Biochemist: A lone cysteine, right beside an arginine, marks this site on arsenate reductase. The target sequence is: MSDVTIYHNPRCSKSRETLELLRSRGVEPTVVEYLKTPPGAAELSAILAKLGKAPRDITRAKEAAEAGIAKDLDGVALITALSAHPAAIERPIVVKGDRARVGRPPESVLDLL

The starting antibody Fv, numbered sequentially along each chain, is: VH: EVQLVESGGGLVRPGRSLRLSCTVSGFTLSDYKMSWVRQAPGKGLEWISFINTKAYSYTKEYAASVKGRFTISRDDSKNIAYLQMNSLKTEDTAVYYCTRGGLHDSGYSSNRYMDVWGQGTTVTVSS VL: DIQMTQSPSSLSASVGDRVTITCRTSQDIEDDLAWYQQKPGKAPKLLIFDASTLHTGVPSRFSGSGSGTVFTLTISSLQPEDFAAYYCQQSNTFPLTFGQGTRLEIK

A model of the two together, with the target as the first chain:
Amino acid sequence: MSDVTIYHNPRCSKSRETLELLRSRGVEPTVVEYLKTPPGAAELSAILAKLGKAPRDITRAKEAAEAGIAKDLDGVALITALSAHPAAIERPIVVKGDRARVGRPPESVLDLL
Amino acid sequence: EVQLVESGGGLVRPGRSLRLSCTVSGFTLSDYKMSWVRQAPGKGLEWISFINTKAYSYTKEYAASVKGRFTISRDDSKNIAYLQMNSLKTEDTAVYYCTRGGLHDSGYSSNRYMDVWGQGTTVTVSS
Amino acid sequence: DIQMTQSPSSLSASVGDRVTITCRTSQDIEDDLAWYQQKPGKAPKLLIFDASTLHTGVPSRFSGSGSGTVFTLTISSLQPEDFAAYYCQQSNTFPLTFGQGTRLEIK
């Protein structure tokens, strides 16, 4: 297995395209279906640090609203809420070592390689 | 200015072949995914083929109605995309459009909707 | 394959009317839906992508909404140049598919 992990939703076209892109470059990432195996708050905090992003930056607004996540929630409270409601997490997220990228567009993950 | 211009259409008998070309200007073809869409007289739009960029190893997709008979290709150095149409049938009679995949928030095309269309070239297959 | 069903298939309306066209999909496609306008004898033109994002240069009277399996295109105040055919298209899964089209005619 490579040192690359993708937090993947197979029903999301951009998530599938990102995985295809990694494989086209000879990378076989560890695939985490985060809807089935949600990252805990500590794992999500580590991912955010690698992304260099705030938790609101990876929050899907419509899904968060449906889950009852307040628009003004932030910080550790928002991270905890995202962990509890993983459908509200933006996807895909690709992690390599101490860096990460959101695959939107999918080609942005090529910077990790 | 962004343009796609199709050529190579015409009247042919069933069983024959045609090659369509799509010449692009105003953008760099190699950055974009491309599709062919056709429209039979008085009918709706039918997507028929797709070709990805070099980053995705030029993967190709086909509608069931043309798979095995049509071949999409691209020559990025010439800014031309192609549709080779073999074993033509009367039901292939249509206006054929080449289309450019759209962009979303970057300089790389990752989307499969069609943000720019050519004017179309007419293919008529009849006895 | 993902089937795309538009309703209505045709409609007549007057300048100034509010018009809504619905596109239903046989599978969840998230927001991977585009809307196109086609005038007679012309190539289609992109109006909306990602279900609700207005393409550059498209008048603000056009709007899109929906996600999952039900999507709508709305024209808030119909103009003479809006009489055309309208198509939805999903970009989620190959083969890419279009709705059968909606013809919008002047009353």
């Amino acid at each position: 297995m490579s040192d690359v992990t993708i937090y993947h939703n197979p029903r999301c076209s951009k998530s599938r395209e990102t995985l295809e892109l990694l494989r086209s470059r000879g990378v076989e990432p560890t695939v985490v279906e985060y809807l089935k195996t949600p990252p805990g708050a500590a794992e999500l905090s580590a991912i955010l640090a690698k992304l260099g992003k705030a938790p609101r930056d990876i929050t899907r607004a419509k899904e968060a609203a449906e889950a009852g996540i307040a628009k003004d929630l932030d910080g550790v409270a928002l991270i905890t809420a995202l962990s509890a409601h993983p459908a509200a997490i933006e996807r895909p997220i690709v992690v390599k070592g101490d860096r990460a990228r959101v695959g939107r567009p999918p080609e942005s993950v090529l910077d990790l390689l | 200015e962004v343009q796609l211009v199709e050529s190579g259409g015409g009247l042919v008998r069933p069983g024959r072949s045609l090659r369509l070309s799509c010449t692009v200007s105003g953008f760099t073809l190699s950055d974009y995914k491309m599709s062919w869409v056709r429209q039979a007289p008085g009918k709706g739009l039918e997507w028929i083929s797709f070709i990805n960029t070099k980053a995705y190893s030029y993967t190709k997709e086909y509608a069931a109605s043309v798979k095995g008979r049509f071949t999409i290709s691209r020559d990025d150095s010439k800014n031309i995309a192609y549709l080779q149409m073999n074993s033509l049938k009367t039901e292939d009679t249509a206006v054929y459009y080449c289309t450019r995949g759209g962009l979303h928030d970057s300089g790389y095309s990752s989307n499969r909707y069609m943000d720019v269309w050519g004017q179309g070239t007419t293919v008529t297959v009849s006895s | 394959d993902i089937q795309m069903t538009q309703s209505p298939s045709s409609l007549s309306a007057s300048v100034g009317d509010r018009v809504t066209i619905t596109c239903r999909t046989s599978q969840d496609i998230e927001d991977d839906l585009a809307w196109y306008q086609q005038k007679p004898g012309k190539a289609p033109k992109l109006l909306i992508f990602d279900a609700s994002t207005l393409h550059t240069g498209v008048p603000s009277r056009f709007s899109g909404s929906g996600s999952g399996t039900v999507f709508t295109l709305t024209i808030s105040s119909l103009q003479p140049e809006d009489f055309a055919a309208y198509y939805c298209q999903q970009s989620n899964t190959f083969p890419l598919t279009f709705g059968q089209g909606t013809r919008l005619e002047i009353k």

Structural biologist: All the structures and outcomes here are computed predictions, untested by experiment.

Biochemist: The first design puts asparagine in place of heavy-chain Ser109, which grazes target Glu107. Good or bad for binding?

Structural biologist: Neither, by prediction, so the parent sequence stays. Asparagine only brushes target Lys14, probably too lightly to matter.

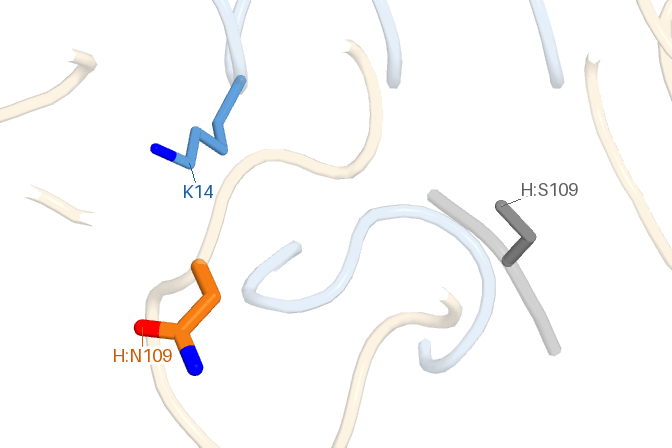
Heavy-chain Ser109 (gray, overlaid on the new pose) and its asparagine replacement (orange), with target Lys14 (blue). The close-ups each come from a single predicted structure, whose polar contacts are dashed; the text counts only contacts that most of the models share.

Biochemist: Heavy-chain Tyr56 lies against target Glu17, Glu20, Leu21 and Glu107, hydrogen-bonding to Glu17 and Glu107. Is lysine in its place harmful or helpful?

Structural biologist: Harmful, the prediction suggests. No reliable pose emerges; perhaps a complementary charge cannot replace the ring's packing.

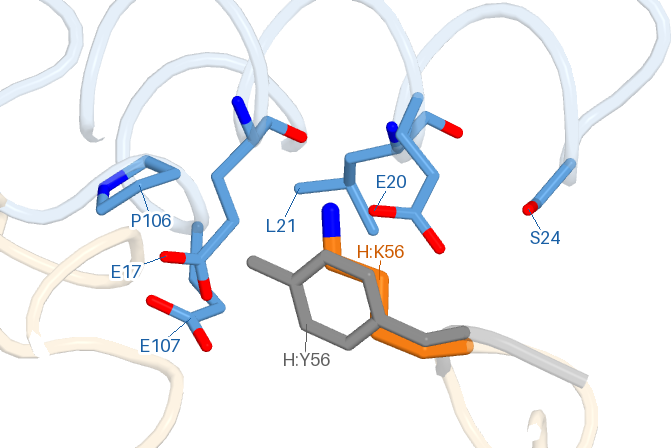
Lysine in place of heavy-chain Tyr56, overlaid on the earlier pose, with target Glu17, Glu20, Leu21 and Glu107.

Biochemist: Light-chain Asp32 hydrogen-bonds to target Ser13 and salt-bridges Lys14. Glutamate in its place: keep or toss?

Structural biologist: Keep; predicted binding improves greatly, making this the parent sequence. Glutamate gives up the salt bridge but nestles against target Ser13, bonding to its backbone and side chain. The pose shifts: heavy-chain Ser109 meets target Pro105, light-chain Glu30 reaches target Asn9 and Arg11, and contacts with target Glu20 disappear. The extra carbon may allow a better fit.

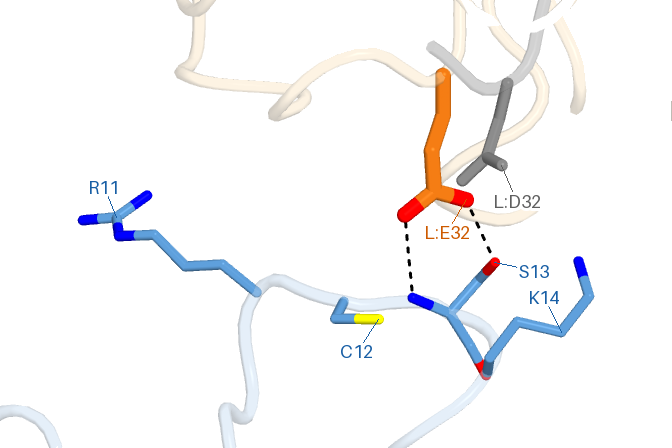
Glutamate in place of light-chain Asp32, with target Ser13 and Lys14.

Biochemist: Good or bad: asparagine in place of light-chain Asp28, which rests against target Arg11?

Structural biologist: Very bad in the prediction, with no dependable pose. Removing a negative charge beside arginine is the likely cost.

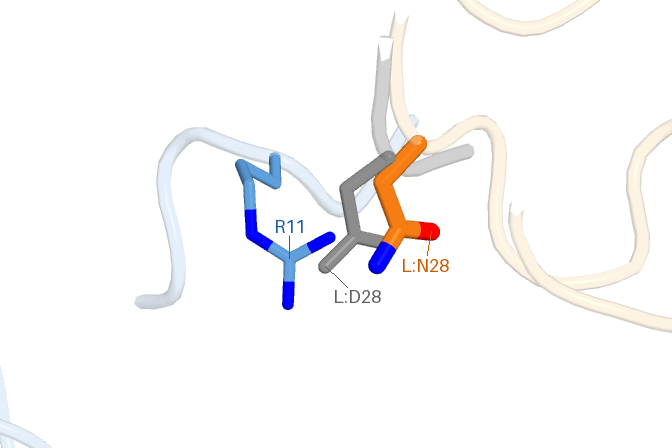
Asparagine in place of light-chain Asp28, with target Arg11.

Biochemist: Heavy-chain Ala55 hydrogen-bonds through its backbone to target Arg25. Is valine in its place harmful or helpful?

Structural biologist: Helpful, as modelled, and it joins the parent sequence. The same backbone bond persists, so the contacts don't explain the gain.

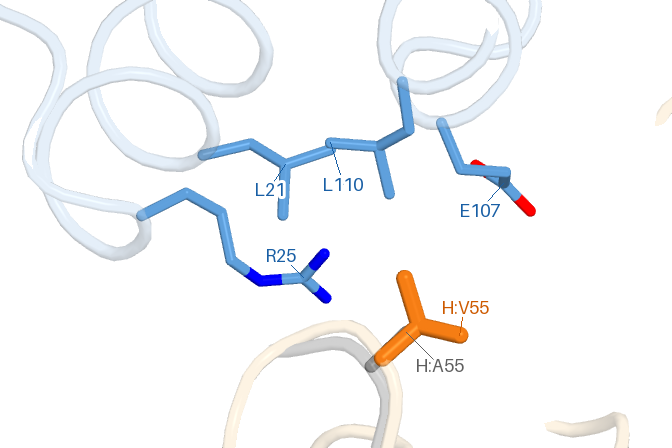
Valine in place of heavy-chain Ala55, with target Leu21, Arg25, Glu107 and Leu110.

Biochemist: Arginine in place of heavy-chain Tyr108, which has no consistent target contact: keep or toss?

Structural biologist: Toss; computed binding worsens sharply. Arginine finds no partner either, while light-chain Glu30 and Glu32 lose some contact with target Arg11 and Ser13. Added positive charge may unsettle docking on this basic surface.

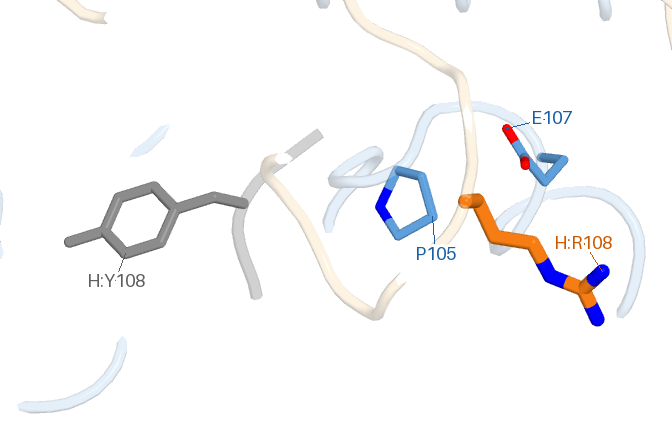
Arginine in place of heavy-chain Tyr108, the old binder overlaid on the new pose, with target Pro105 and Glu107.

Biochemist: Good or bad: tyrosine in place of heavy-chain His104, which leans on target Pro105?

Structural biologist: Bad, by prediction. Tyrosine lies against target Lys14 and Arg104 instead, so the larger ring may fit poorly by the proline.

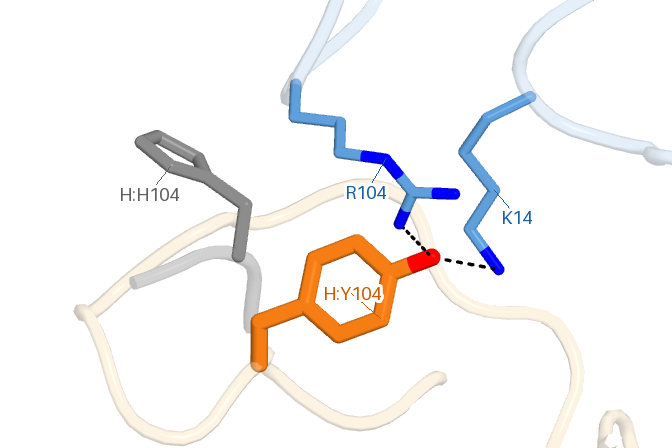
Tyrosine in place of heavy-chain His104, the old binder overlaid on the new pose, with target Lys14 and Arg104.

Biochemist: Light-chain Asp28 now salt-bridges target Arg11. Is leucine in its place harmful or helpful?

Structural biologist: Very harmful, as modelled. Leucine still touches that arginine, and heavy-chain Tyr56 gains a bond to target Glu107's backbone. As with asparagine, the missing charge seems decisive.

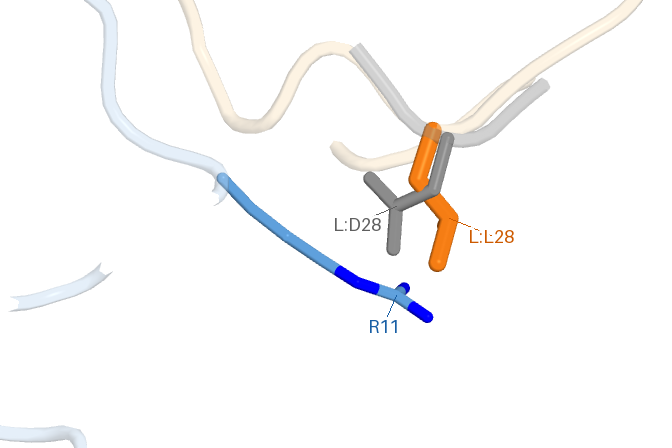
Leucine in place of light-chain Asp28, with target Arg11.

Biochemist: Light-chain Glu30 hydrogen-bonds to target Asn9, touches Arg11 and salt-bridges Arg91. Tyrosine in its place: keep or toss?

Structural biologist: Toss; expected binding is far worse, and the pose is uncertain. A bulky neutral ring presumably cannot stand in for a carboxylate among arginines.

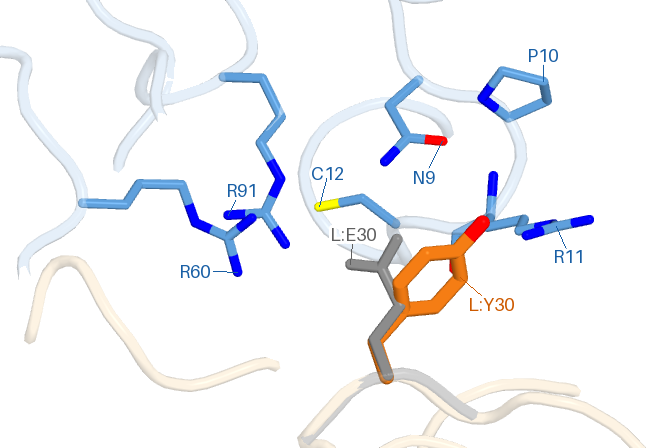
Tyrosine in place of light-chain Glu30, overlaid on the earlier pose, with target Asn9, Arg11 and Arg91.

Biochemist: Heavy-chain Tyr56 now contacts target Leu21 and Glu107, hydrogen-bonding to the latter. Good or bad: lysine in its place in this parent sequence?

Structural biologist: Very bad, the prediction says. Lysine merely skims target Glu17 and Glu107, and heavy-chain Val55 loses its bond to target Arg25. New salt bridges elsewhere, to target Lys14 and Arg60, apparently cannot offset that and the lost nonpolar packing.

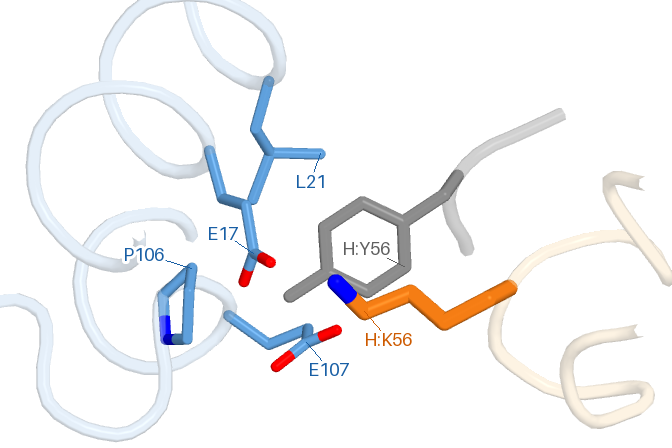
Lysine in place of heavy-chain Tyr56, with target Glu17, Leu21 and Glu107.

Biochemist: Light-chain Asn92 hydrogen-bonds to target Arg11's backbone and, through its own backbone, to target Arg16. Is leucine in its place harmful or helpful?

Structural biologist: Very harmful, by prediction, leaving no trustworthy pose. Leucine's side chain cannot hydrogen-bond, which probably explains it.

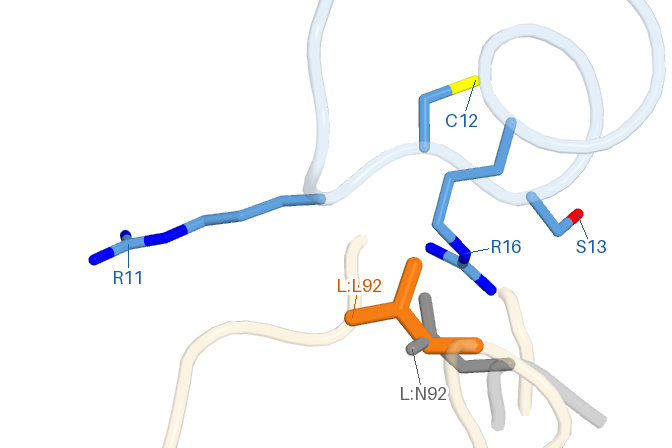
Leucine in place of light-chain Asn92, with target Arg11 and Arg16.

Biochemist: This design puts methionine in place of heavy-chain Tyr56, asparagine in place of heavy-chain Ser57, glutamate in place of light-chain Asp31 and aspartate in place of light-chain Ser52. Only the tyrosine has steady contacts, with target Leu21 and Glu107. Keep or toss?

Structural biologist: Keep; predicted binding improves, and all four enter the parent sequence. Heavy-chain Met56 retains contact with target Leu21, heavy-chain Asn57 hydrogen-bonds to target Ser24, and heavy-chain Val55 now meets target Glu107. Light-chain Glu31 salt-bridges target Arg60, Arg91 and Arg104, despite nearby Glu63, while light-chain Asp52 grazes target Lys62. The longer acid plausibly reaches the arginines better, but no single swap can be credited.

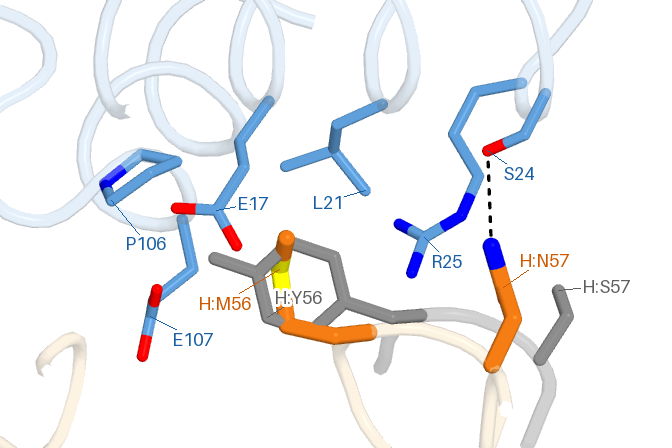
Methionine and asparagine in place of heavy-chain Tyr56 and Ser57, with target Leu21, Ser24 and Glu107.

Biochemist: Now take histidine in place of heavy-chain Met56, which touches target Leu21, and phenylalanine in place of heavy-chain Tyr108, now against target Arg104 and Pro105. Add tyrosines in place of light-chain Asp28 and Glu30, which both salt-bridge target Arg11, the glutamate also holding target Asn9 and Arg91. Good or bad?

Structural biologist: Very bad, as computed, with no settled pose. Losing both acids is a likely cause, given the earlier single swaps, though the heavy-chain changes may contribute.

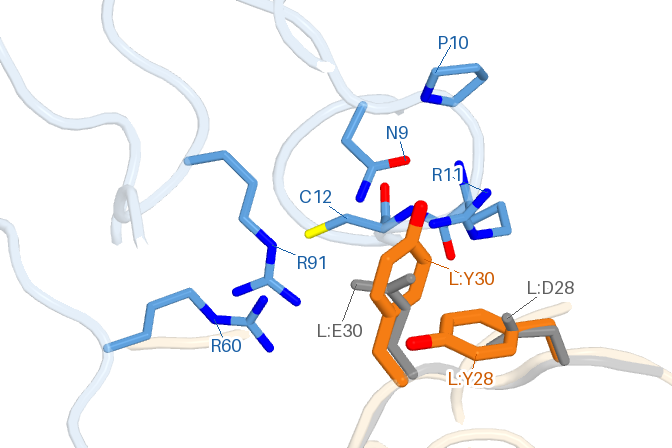
Tyrosines in place of light-chain Asp28 and Glu30, overlaid on the earlier pose, with target Asn9, Arg11 and Arg91.

Biochemist: Consider methionine in place of heavy-chain Asn57, with leucine, tyrosine and threonine in place of light-chain Asp28, Glu31 and Asn92. Between them, the old residues hold target Ser24, Arg11, Arg16, Arg60, Arg91 and Arg104. Harmful or helpful?

Structural biologist: Very harmful, the prediction suggests, and the pose is unresolved. Two acids and two amides vanish together, probably stripping away polar contacts, but their shares cannot be separated.

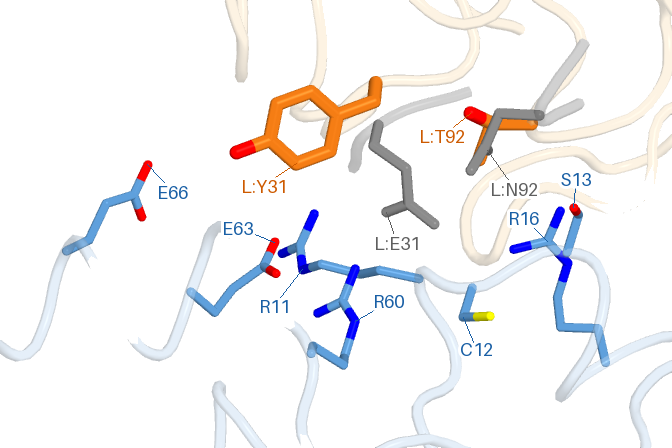
Tyrosine and threonine in place of light-chain Glu31 and Asn92, with target Arg11, Arg16 and Arg60.

Biochemist: Next come leucine, phenylalanine and aspartate in place of heavy-chain Val55, Tyr108 and Ser109, plus arginine in place of light-chain Ser91. Valine contacts target Arg25 and Glu107, tyrosine meets target Arg104 and Pro105, and the serines brush target Glu107 and Ser13, respectively. Keep or toss?

Structural biologist: Toss; modelled binding worsens greatly. Leucine preserves valine's contacts, phenylalanine and aspartate make no lasting ones, and arginine only grazes target Ser13. Heavy-chain Arg112 no longer sits by like-charged target Arg16. Lost ring packing or the added arginine could be responsible.

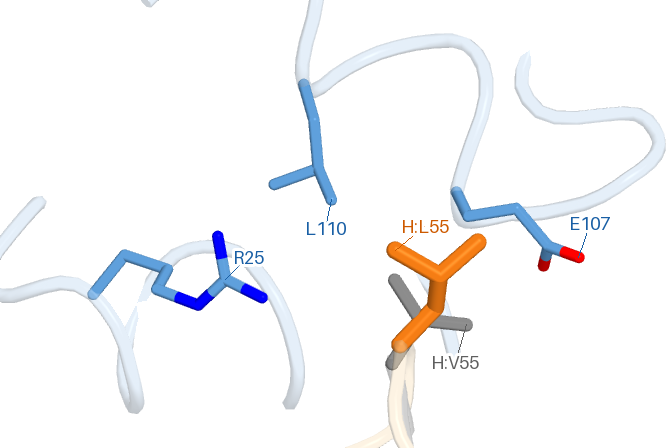
Leucine in place of heavy-chain Val55, with target Arg25, Glu107 and Leu110.

Biochemist: Good or bad: glutamine in place of heavy-chain Ser110, which skims target Lys14?

Structural biologist: Neither, by prediction, so the parent sequence stands. Glutamine settles against target Pro105, seemingly adding little.

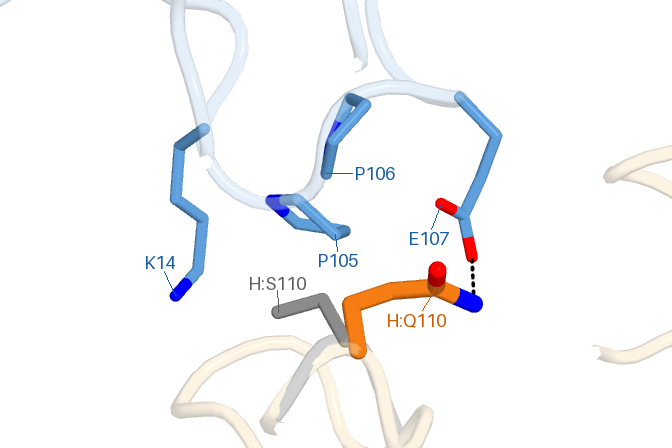
Glutamine in place of heavy-chain Ser110, with target Lys14 and Pro105.

Biochemist: Which design comes out best?

Structural biologist: The one carrying heavy-chain Val55, Met56 and Asn57 with light-chain Glu31, Glu32 and Asp52. It is predicted to bind far better than the start, with a confidently modelled interface: VH: EVQLVESGGGLVRPGRSLRLSCTVSGFTLSDYKMSWVRQAPGKGLEWISFINTKVMNYTKEYAASVKGRFTISRDDSKNIAYLQMNSLKTEDTAVYYCTRGGLHDSGYSSNRYMDVWGQGTTVTVSS VL: DIQMTQSPSSLSASVGDRVTITCRTSQDIEEELAWYQQKPGKAPKLLIFDADTLHTGVPSRFSGSGSGTVFTLTISSLQPEDFAAYYCQQSNTFPLTFGQGTRLEIK

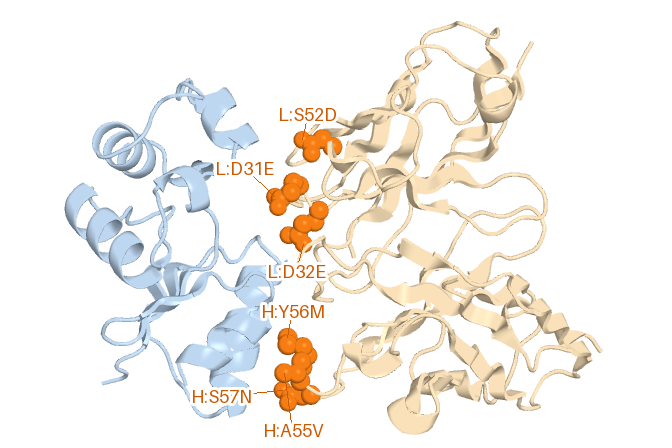
The final complex, with the target pale blue, the binder pale orange and side chains changed from the start as orange spheres.

Biochemist: So what does this target want from a binder?

Structural biologist: The predictions favor an acidic light-chain loop facing the target's arginines: light-chain Asp28 and Glu30 at target Arg11, and probably light-chain Glu31 at target Arg60, Arg91 and Arg104. They also favor side chains that hydrogen-bond to the backbone on either side of target Cys12, namely light-chain Glu32 and Asn92.

On the heavy chain, they favor valine at 55, histidine over tyrosine at 104, and an uncharged packing residue at 56, tyrosine or methionine, against target Leu21. The swaps to avoid are those that neutralize the light-chain acids, make light-chain 92 nonpolar, or put positive charge at heavy-chain 56 or 108.